Nanobody variants against ribosomal protein bS20

The target is small ribosomal subunit protein bS20 from Actinomycetes: MFEAPPLSSHEWPGERARTPTADQKDTQFDMANIKSQIKRNKQNEKAHERNKAVKTALKSAVRKFREAAETGDKETALEAGRLAAKKLDKAVSKGVIHKNQAANRKSAIAKKAASL

The starting nanobody, numbered sequentially along its chain: DVQLVESGGGLVQPGGSLRLSCAASGFTFSDYVMSWFRQAPGKEREFIGAITSSGGFAYYAVSEKGRFTISRDNSKNTLYLQMNSLRPEDTAVYYCAARDSGADGRGESYYKYWGQGTLVTVSS

Predicted complex (target, then binder):
């Protein structure tokens, strides 16, 4: 039939045997569909990994703002707030969060930092 | 009812170490910045240091560089103070205190709950 291209370079225990022959007429149609699915799955994986990284960076920046605000030092909180706002804007541009969610968080961050 | 109960105080020789604990009850410990203060006889109460509500960051008075370490365990509702290289001038009553993590400042007036204190005496 066909081999899964991303995994074919490794020796796997117990799965070395192949059927001797396959019907070539059916193989042509099946291989085209399977290659399209593999490409689509790899693209989905890359998008998921990028979104996970953006989410992680955003969560880290928001956590750093909360810690800075808890110290009560206004200048430190304002700096961390600017960085968190930047990550929120980036997350919107990457489609990771909705613009309304980012606006709400940026407003809350700015209000808290200003009140210090 | 809210309680903060310090323990671990006592008599220790100069150069020694001591670990204080503060057991908290009656409030959501993980919503509070926790701090240590001390008051020596005849002196004003002074800030030692604080730790953020998550425990991710501790900060200290300039005068306490390197000798004291603050930590917390939110699963046990307990605050700790590790004191090393103790000196006679560290003799004081040590207090734990809590302020809301959302407070707009960090001065002593922002601390909502206070313990009764534990005495540490550093003497030969």
């Amino acid at each position: 039939m066909f081999e899964a291209p991303p995994l074919s370079s490794h020796e796997w225990p117990g799965e070395r045997a192949r059927t001797p022959t396959a019907d070539q007429k059916d193989t042509q149609f099946d291989m085209a569909n399977i290659k399209s699915q593999i490409k689509r799955n790899k693209q989905n994986e890359k998008a998921h990994e990028r979104n996970k990284a953006v989410k992680t960076a955003l969560k880290s920046a928001v956590r750093k703002f909360r810690e800075a605000a808890e110290t009560g030092d206004k200048e430190t909180a304002l700096e961390a707030g600017r960085l968190a706002a930047k990550k929120l804007d980036k997350a919107v541009s990457k489609g990771v969060i909705h613009k309304n969610q980012a606006a709400n968080r940026k407003s809350a961050i700015a209000k808290k930092a200003a009140s210090l | 009812d809210v309680q903060l109960v310090e323990s671990g105080g006592g008599l220790v020789q100069p150069g020694g170490s001591l670990r204080l604990s503060c057991a908290a009850s009656g409030f959501t410990f993980s919503d509070y910045v926790m701090s240590w203060f001390r008051q020596a006889p005849g002196k004003e109460r002074e800030f030692i240091g604080a730790i953020t509500s998550s425990g991710g960051f501790a900060y200290y008075a300039v005068s306490e560089k390197g000798r004291f370490t603050i930590s917390r365990d939110n699963s046990k509702n307990t605050l700790y103070l590790q004191m090393n290289s103790l000196r006679p001038e560290d003799t004081a009553v040590y207090y734990c205190a809590a302020r809301d993590s959302g407070a707009d400042g960090r001065g002593e007036s922002y601390y909502k709950y206070w313990g009764q204190g534990t005495l540490v005496t550093v003497s030969s």

All structures and effects described here are computed predictions that no experiment has checked.

Mutant 1. Arg106Tyr alters CDR3 of the starting binder, the first template, which has no reliable placement on the target. Once it is made, the binder is predicted to grip more loosely. The mutant cannot be placed reliably either, so no contacts explain the result.

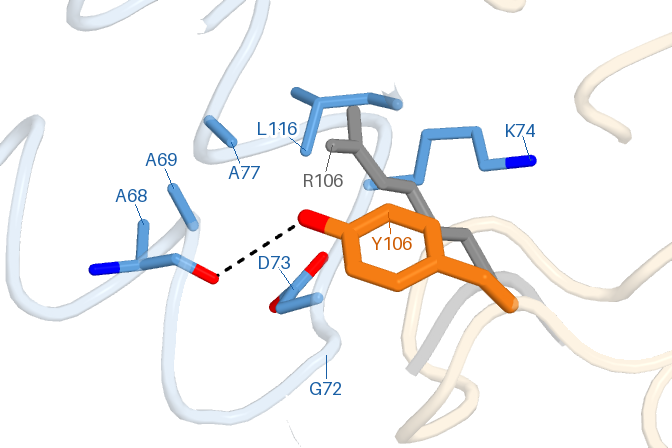
Arg106Tyr near target Ala69, Gly72 and Leu116, with the old binder laid onto the new pose (old side chain gray, new orange, target residues blue). In every panel, a dashed line is a polar contact in that particular model; a bond that most other predictions lack is treated as absent in the text.

Mutant 2. Thr52Ser removes a methyl group from a CDR2 residue whose contacts are undefined. The variant shows greatly improved predicted binding and becomes the template. Ser52 lies against target Glu67 and hydrogen-bonds to it, suggesting that threonine's branch hinders a close approach to this helix.

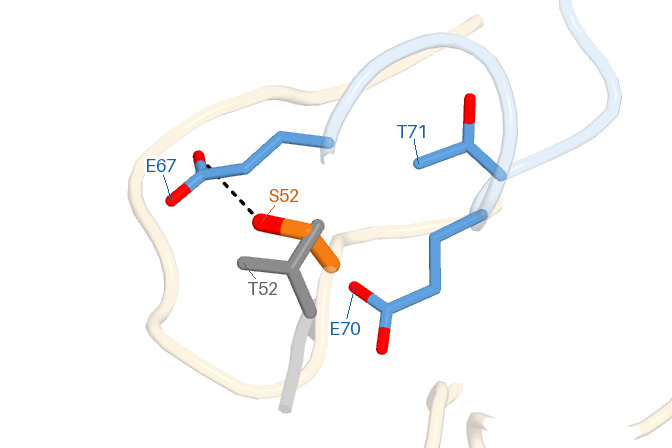
Thr52Ser beside target Glu67, Glu70 and Thr71.

Mutant 3. Ser54Arg and Tyr59Phe change CDR2 residues that respectively hydrogen-bond to target Glu67 and rest against target Asp73. When both are applied, binding is expected to persist roughly unchanged, and the template stays. Arg54 meets the like-charged target Arg63, Phe59 covers target Thr71, Gly72 and Asp73, and the binder's Gly56 backbone bonds to Glu67. Gains and losses may cancel.

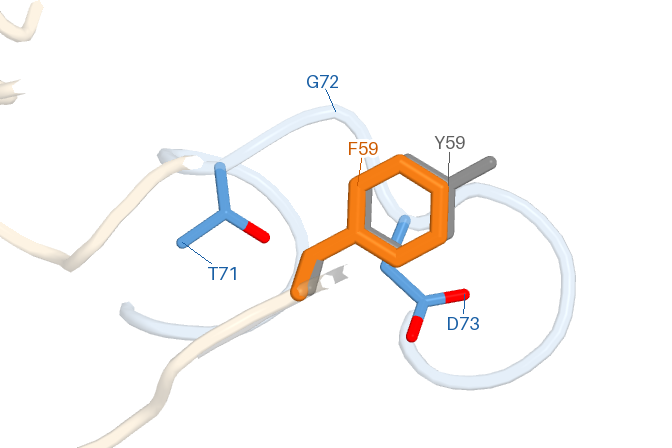
Tyr59Phe beside target Thr71, Gly72 and Asp73.

Mutant 4. Ser53Phe replaces a CDR2 serine with two hydrogen bonds to target Glu70, and Tyr59Asp replaces the ring against target Asp73. Versus the template, the variant is predicted to bind more weakly. Phe53 touches Glu70 but keeps only the backbone bond, binder Ser101 loses contact with Glu70, and Asp59 puts negative charge beside Asp73. Either substitution could be responsible.

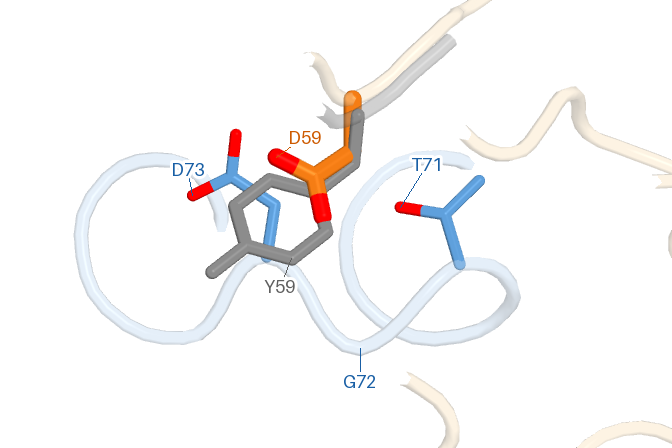
Tyr59Asp beside target Thr71, Gly72 and Asp73.

Mutant 5. Val33Tyr enlarges a CDR1 residue resting on target Glu70, while Ile51Ser shrinks a CDR2 residue that grazes target Thr71. With both, the modelled association seems to deteriorate sharply. No dependable binding position remains. Tyrosine may crowd the interface, or losing isoleucine may unsettle CDR2.

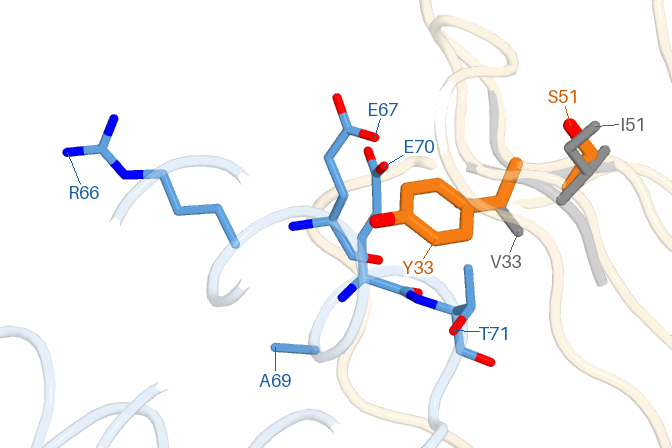
Val33Tyr and Ile51Ser laid onto the earlier pose, near target Glu70 and Thr71.

Mutant 6. Ala50Gln and Phe57His alter CDR2. Ala50 touches target Thr71, while Phe57 spans target Glu67, Ala68, Thr71, Asp73 and Thr76, with a backbone hydrogen bond to Glu67. The variant is predicted to be about as good a binder as the template, which stays. Gln50 bonds to the Thr71 backbone, and His57 keeps the packing but trades the Glu67 bond for one to Asp73. Burying polar groups may offset the new bonds.

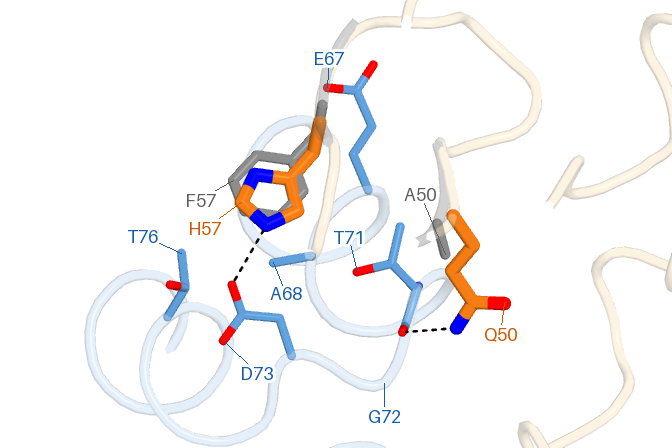
Phe57His and Ala50Gln near target Glu67, Thr71, Asp73 and Thr76.

Mutant 7. Ser52Tyr and Phe57Tyr enlarge two residues that both touch and hydrogen-bond to target Glu67. Once they are made, the binder is expected to grip far more loosely. Its placement becomes uncertain. A ring probably fits poorly at position 52, although the two effects are not separated.

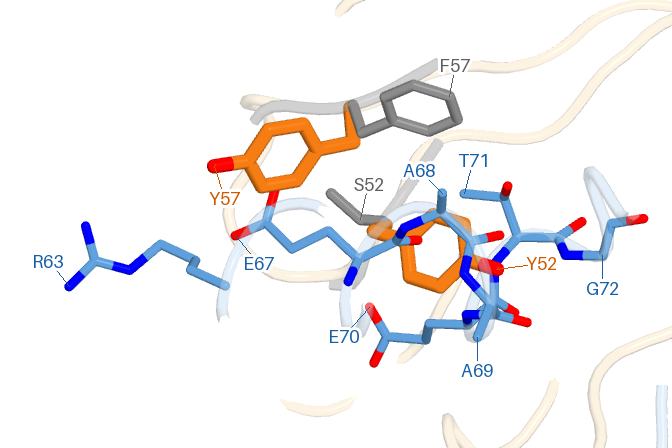
Phe57Tyr and Ser52Tyr laid onto the earlier pose, near target Glu67, Ala68 and Thr71.

Mutant 8. Asp104Gly removes a CDR3 side chain that forms a salt bridge with target Lys112. The variant shows reduced predicted binding. Gly104 only brushes target Gly72. The lost charge pair is the likely cause, perhaps along with a more flexible loop.

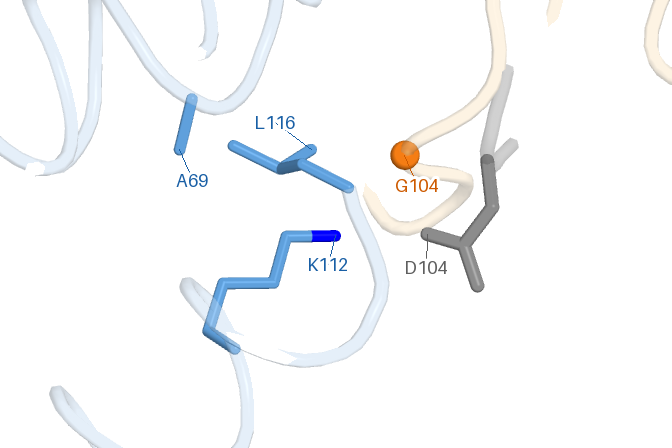
Asp104Gly near target Ala69, Lys112 and Leu116.

Mutant 9. Val33Lys replaces the valine against target Glu70, and Arg106Gln replaces an arginine that skims target Thr71 and Gly72. When both are applied, modelled binding should weaken greatly. No trustworthy complex emerges, so contacts offer no explanation, but the chance to pair lysine with Glu70 is apparently not enough.

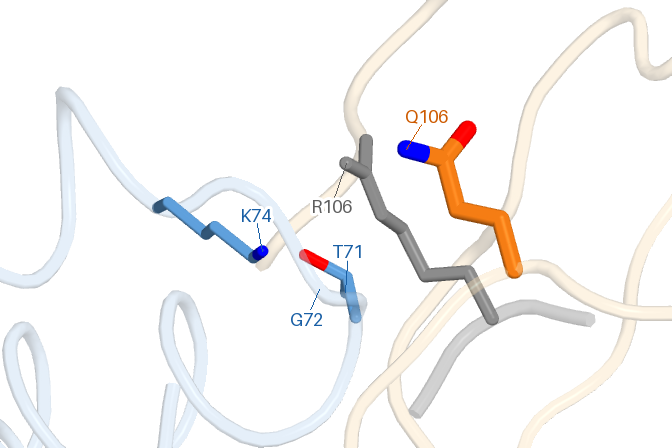
Arg106Gln laid onto the earlier pose, near target Thr71, Gly72 and Lys74.

Mutant 10. Ser52Val replaces the serine hydrogen-bonded to target Glu67. Versus the template, the variant is predicted to bind much more weakly. The binder sits differently, with Val52 against target Glu67 and Glu70 but lacking that bond. Valine is branched like the original threonine, which suggests that shape matters here.

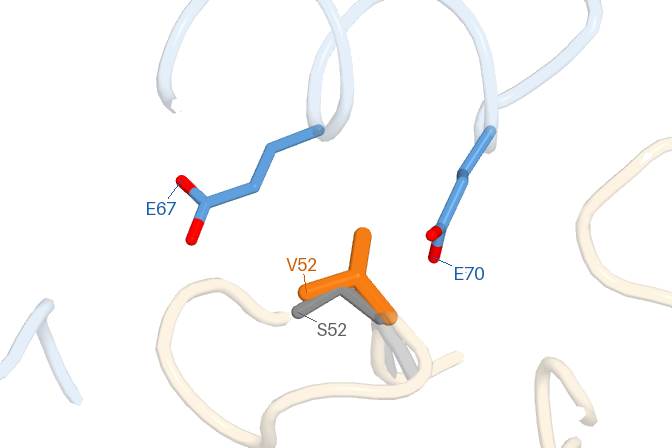
Ser52Val near target Glu67 and Glu70, with the old binder laid onto the new pose.

Mutant 11. Arg106Gln alone replaces the arginine lightly touching target Thr71 and Gly72. With it, the computed association seems to hold, and the template stays. Gln106 rests on Gly72. The arginine's charge appears dispensable, which points to Val33Lys as the main problem in mutant 9.

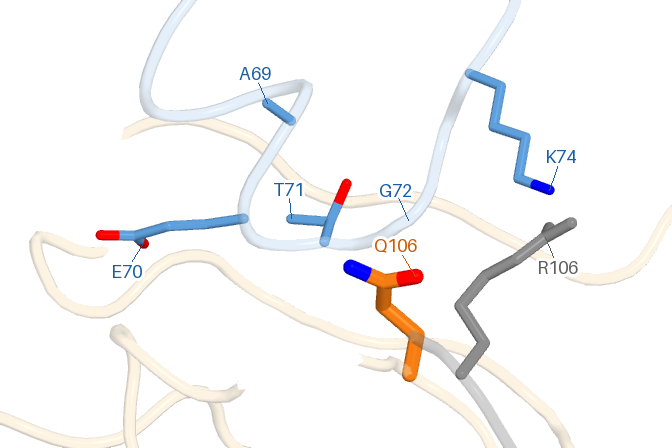
Arg106Gln beside target Thr71, Gly72 and Lys74.

Mutant 12. Ser54Tyr puts a ring in place of another serine bonded to target Glu67. The variant is predicted to be a worse binder than the template. Tyr54 leans on target Arg63 and Glu67, and the binder's Gly56 backbone bonds to Glu67. These contacts seem not to repay the lost serine bond; in mutant 3, Phe59 may have compensated.

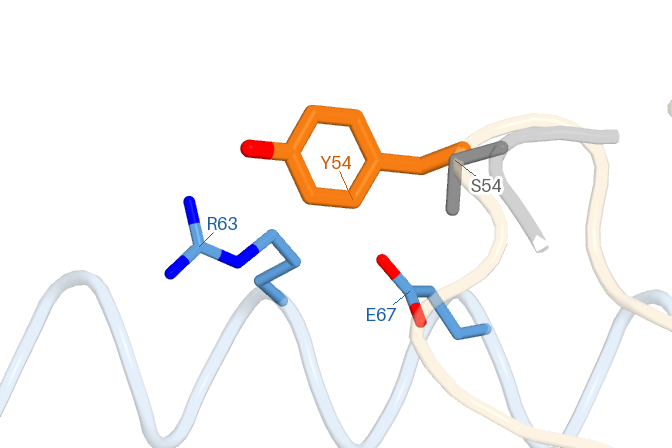
Ser54Tyr beside target Arg63 and Glu67.

Mutant 13. Arg106Tyr returns, now alongside Ser52, replacing the arginine that grazes target Thr71 and Gly72. Once it is made, the binder is predicted to grip more tightly, and it becomes the template. Tyr106 hydrogen-bonds to the target's Ala69 backbone and lies against its Thr71, Gly72, Lys74 and Leu116, while binder Tyr59 gains contact with Thr71. The contrast with mutant 1 suggests that the ring helps only once CDR2 is seated.

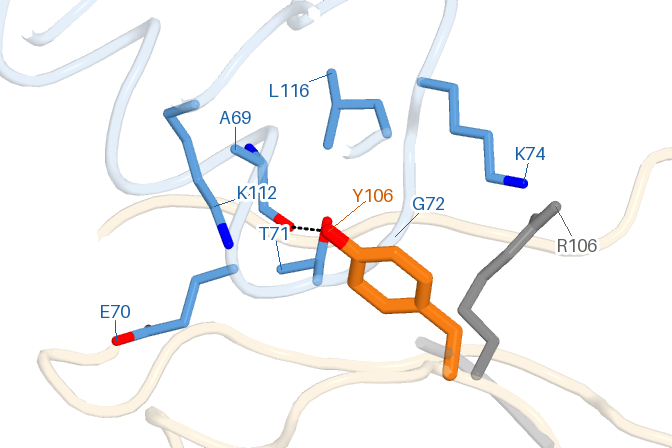
Arg106Tyr among target Ala69, Thr71, Gly72, Lys74 and Leu116.

Mutant 14. Ser53Asn swaps the serine doubly bonded to target Glu70 for a larger polar residue. The variant shows greatly reduced predicted binding. It has no credible placement. Together with mutant 4, this suggests that Glu70 suits a short hydroxyl side chain.

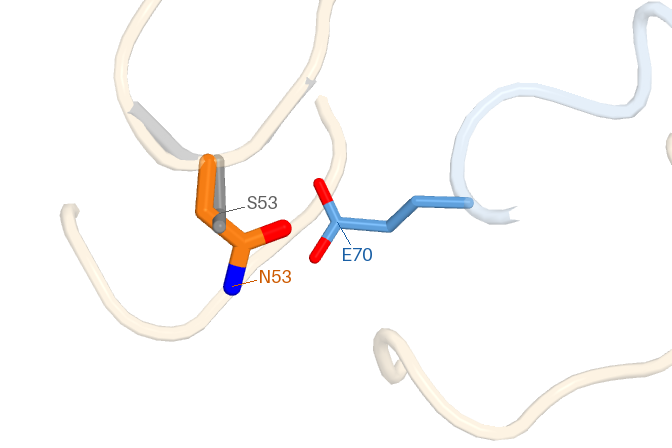
Ser53Asn laid onto the earlier pose, beside target Glu70.

Mutant 15. Ser52Gly removes a side chain that now simply rests against target Glu67, and Tyr106Arg removes the tyrosine bonded to target Ala69. When both are applied, binding is expected to weaken sharply. Gly52 scarcely reaches target Glu70 and Thr71, Arg106 only brushes target Gly72, and binder Tyr59 loses Thr71. The reversal probably accounts for some of the loss, and glycine may be too small.

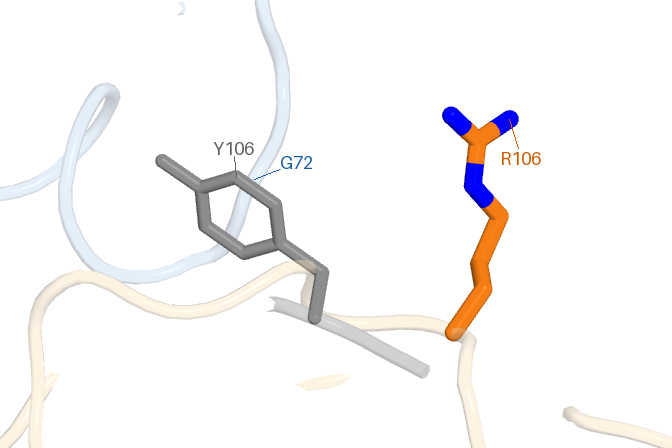
Tyr106Arg near target Gly72, with the old binder laid onto the new pose.

Mutant 16. Phe57His changes the ring spanning target Glu67, Ala68, Thr71, Asp73 and Thr76, and Tyr59Arg changes the one over target Thr71, Gly72 and Asp73. The variant is predicted to be a better binder than the template and replaces it. Both positions keep their packing. His57 trades its backbone bond to Glu67 for a bond to Asp73, Arg59 bonds to the Thr71 backbone, and binder Tyr106 gains a hydrogen bond to target Lys112. Positive charge near Asp73 plausibly helps, but neither substitution is tested alone.

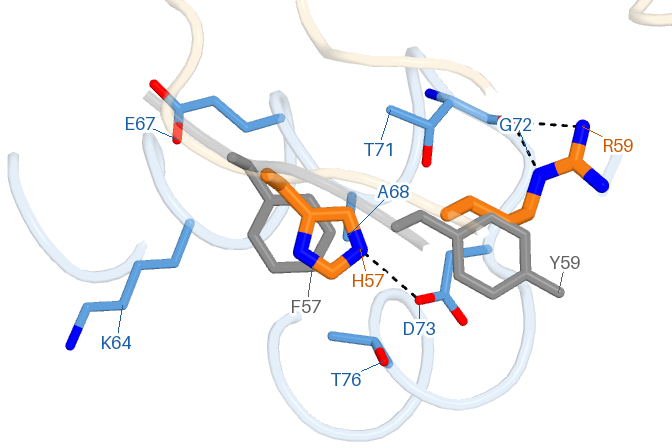
Phe57His and Tyr59Arg near target Glu67, Thr71, Gly72, Asp73 and Thr76.

The best design is mutant 16, which carries Thr52Ser, Phe57His, Tyr59Arg and Arg106Tyr and is predicted to bind far better than the start: DVQLVESGGGLVQPGGSLRLSCAASGFTFSDYVMSWFRQAPGKEREFIGAISSSGGHARYAVSEKGRFTISRDNSKNTLYLQMNSLRPEDTAVYYCAARDSGADGYGESYYKYWGQGTLVTVSS

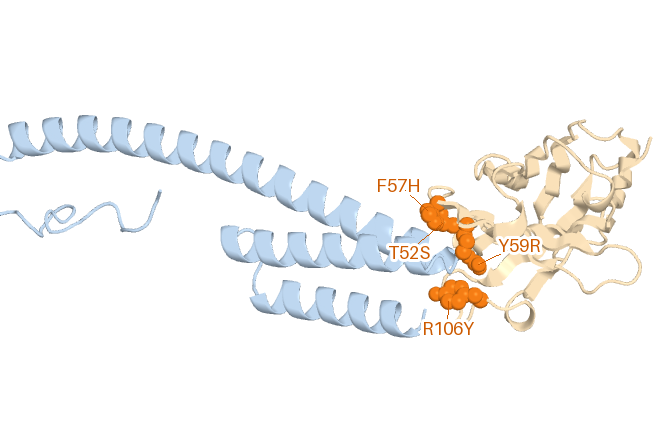
The final complex, with the target pale blue, the binder pale orange and side chains that differ from the start as orange spheres.

The predictions favor small hydroxyl side chains facing the target's acidic helix. Binder Ser52 and Ser54 meet target Glu67, while binder Ser53 bonds to target Glu70, supported by the binder's Val33, Arg99 and Ser101. Around target Thr71 to Asp73, they favor side chains that both pack and donate hydrogen bonds: His57 with Arg59, and Tyr106 once Ser52 is present. Binder Asp104 is worth keeping, although its salt bridge is not among the final contacts. The predictions disfavor branching at binder position 52, larger residues at 53, tyrosine at 54 and glycine at 104. Less certainly, since the evidence comes from paired substitutions, they argue against long or bulky residues at 33, glycine or tyrosine at 52, and negative charge at 59.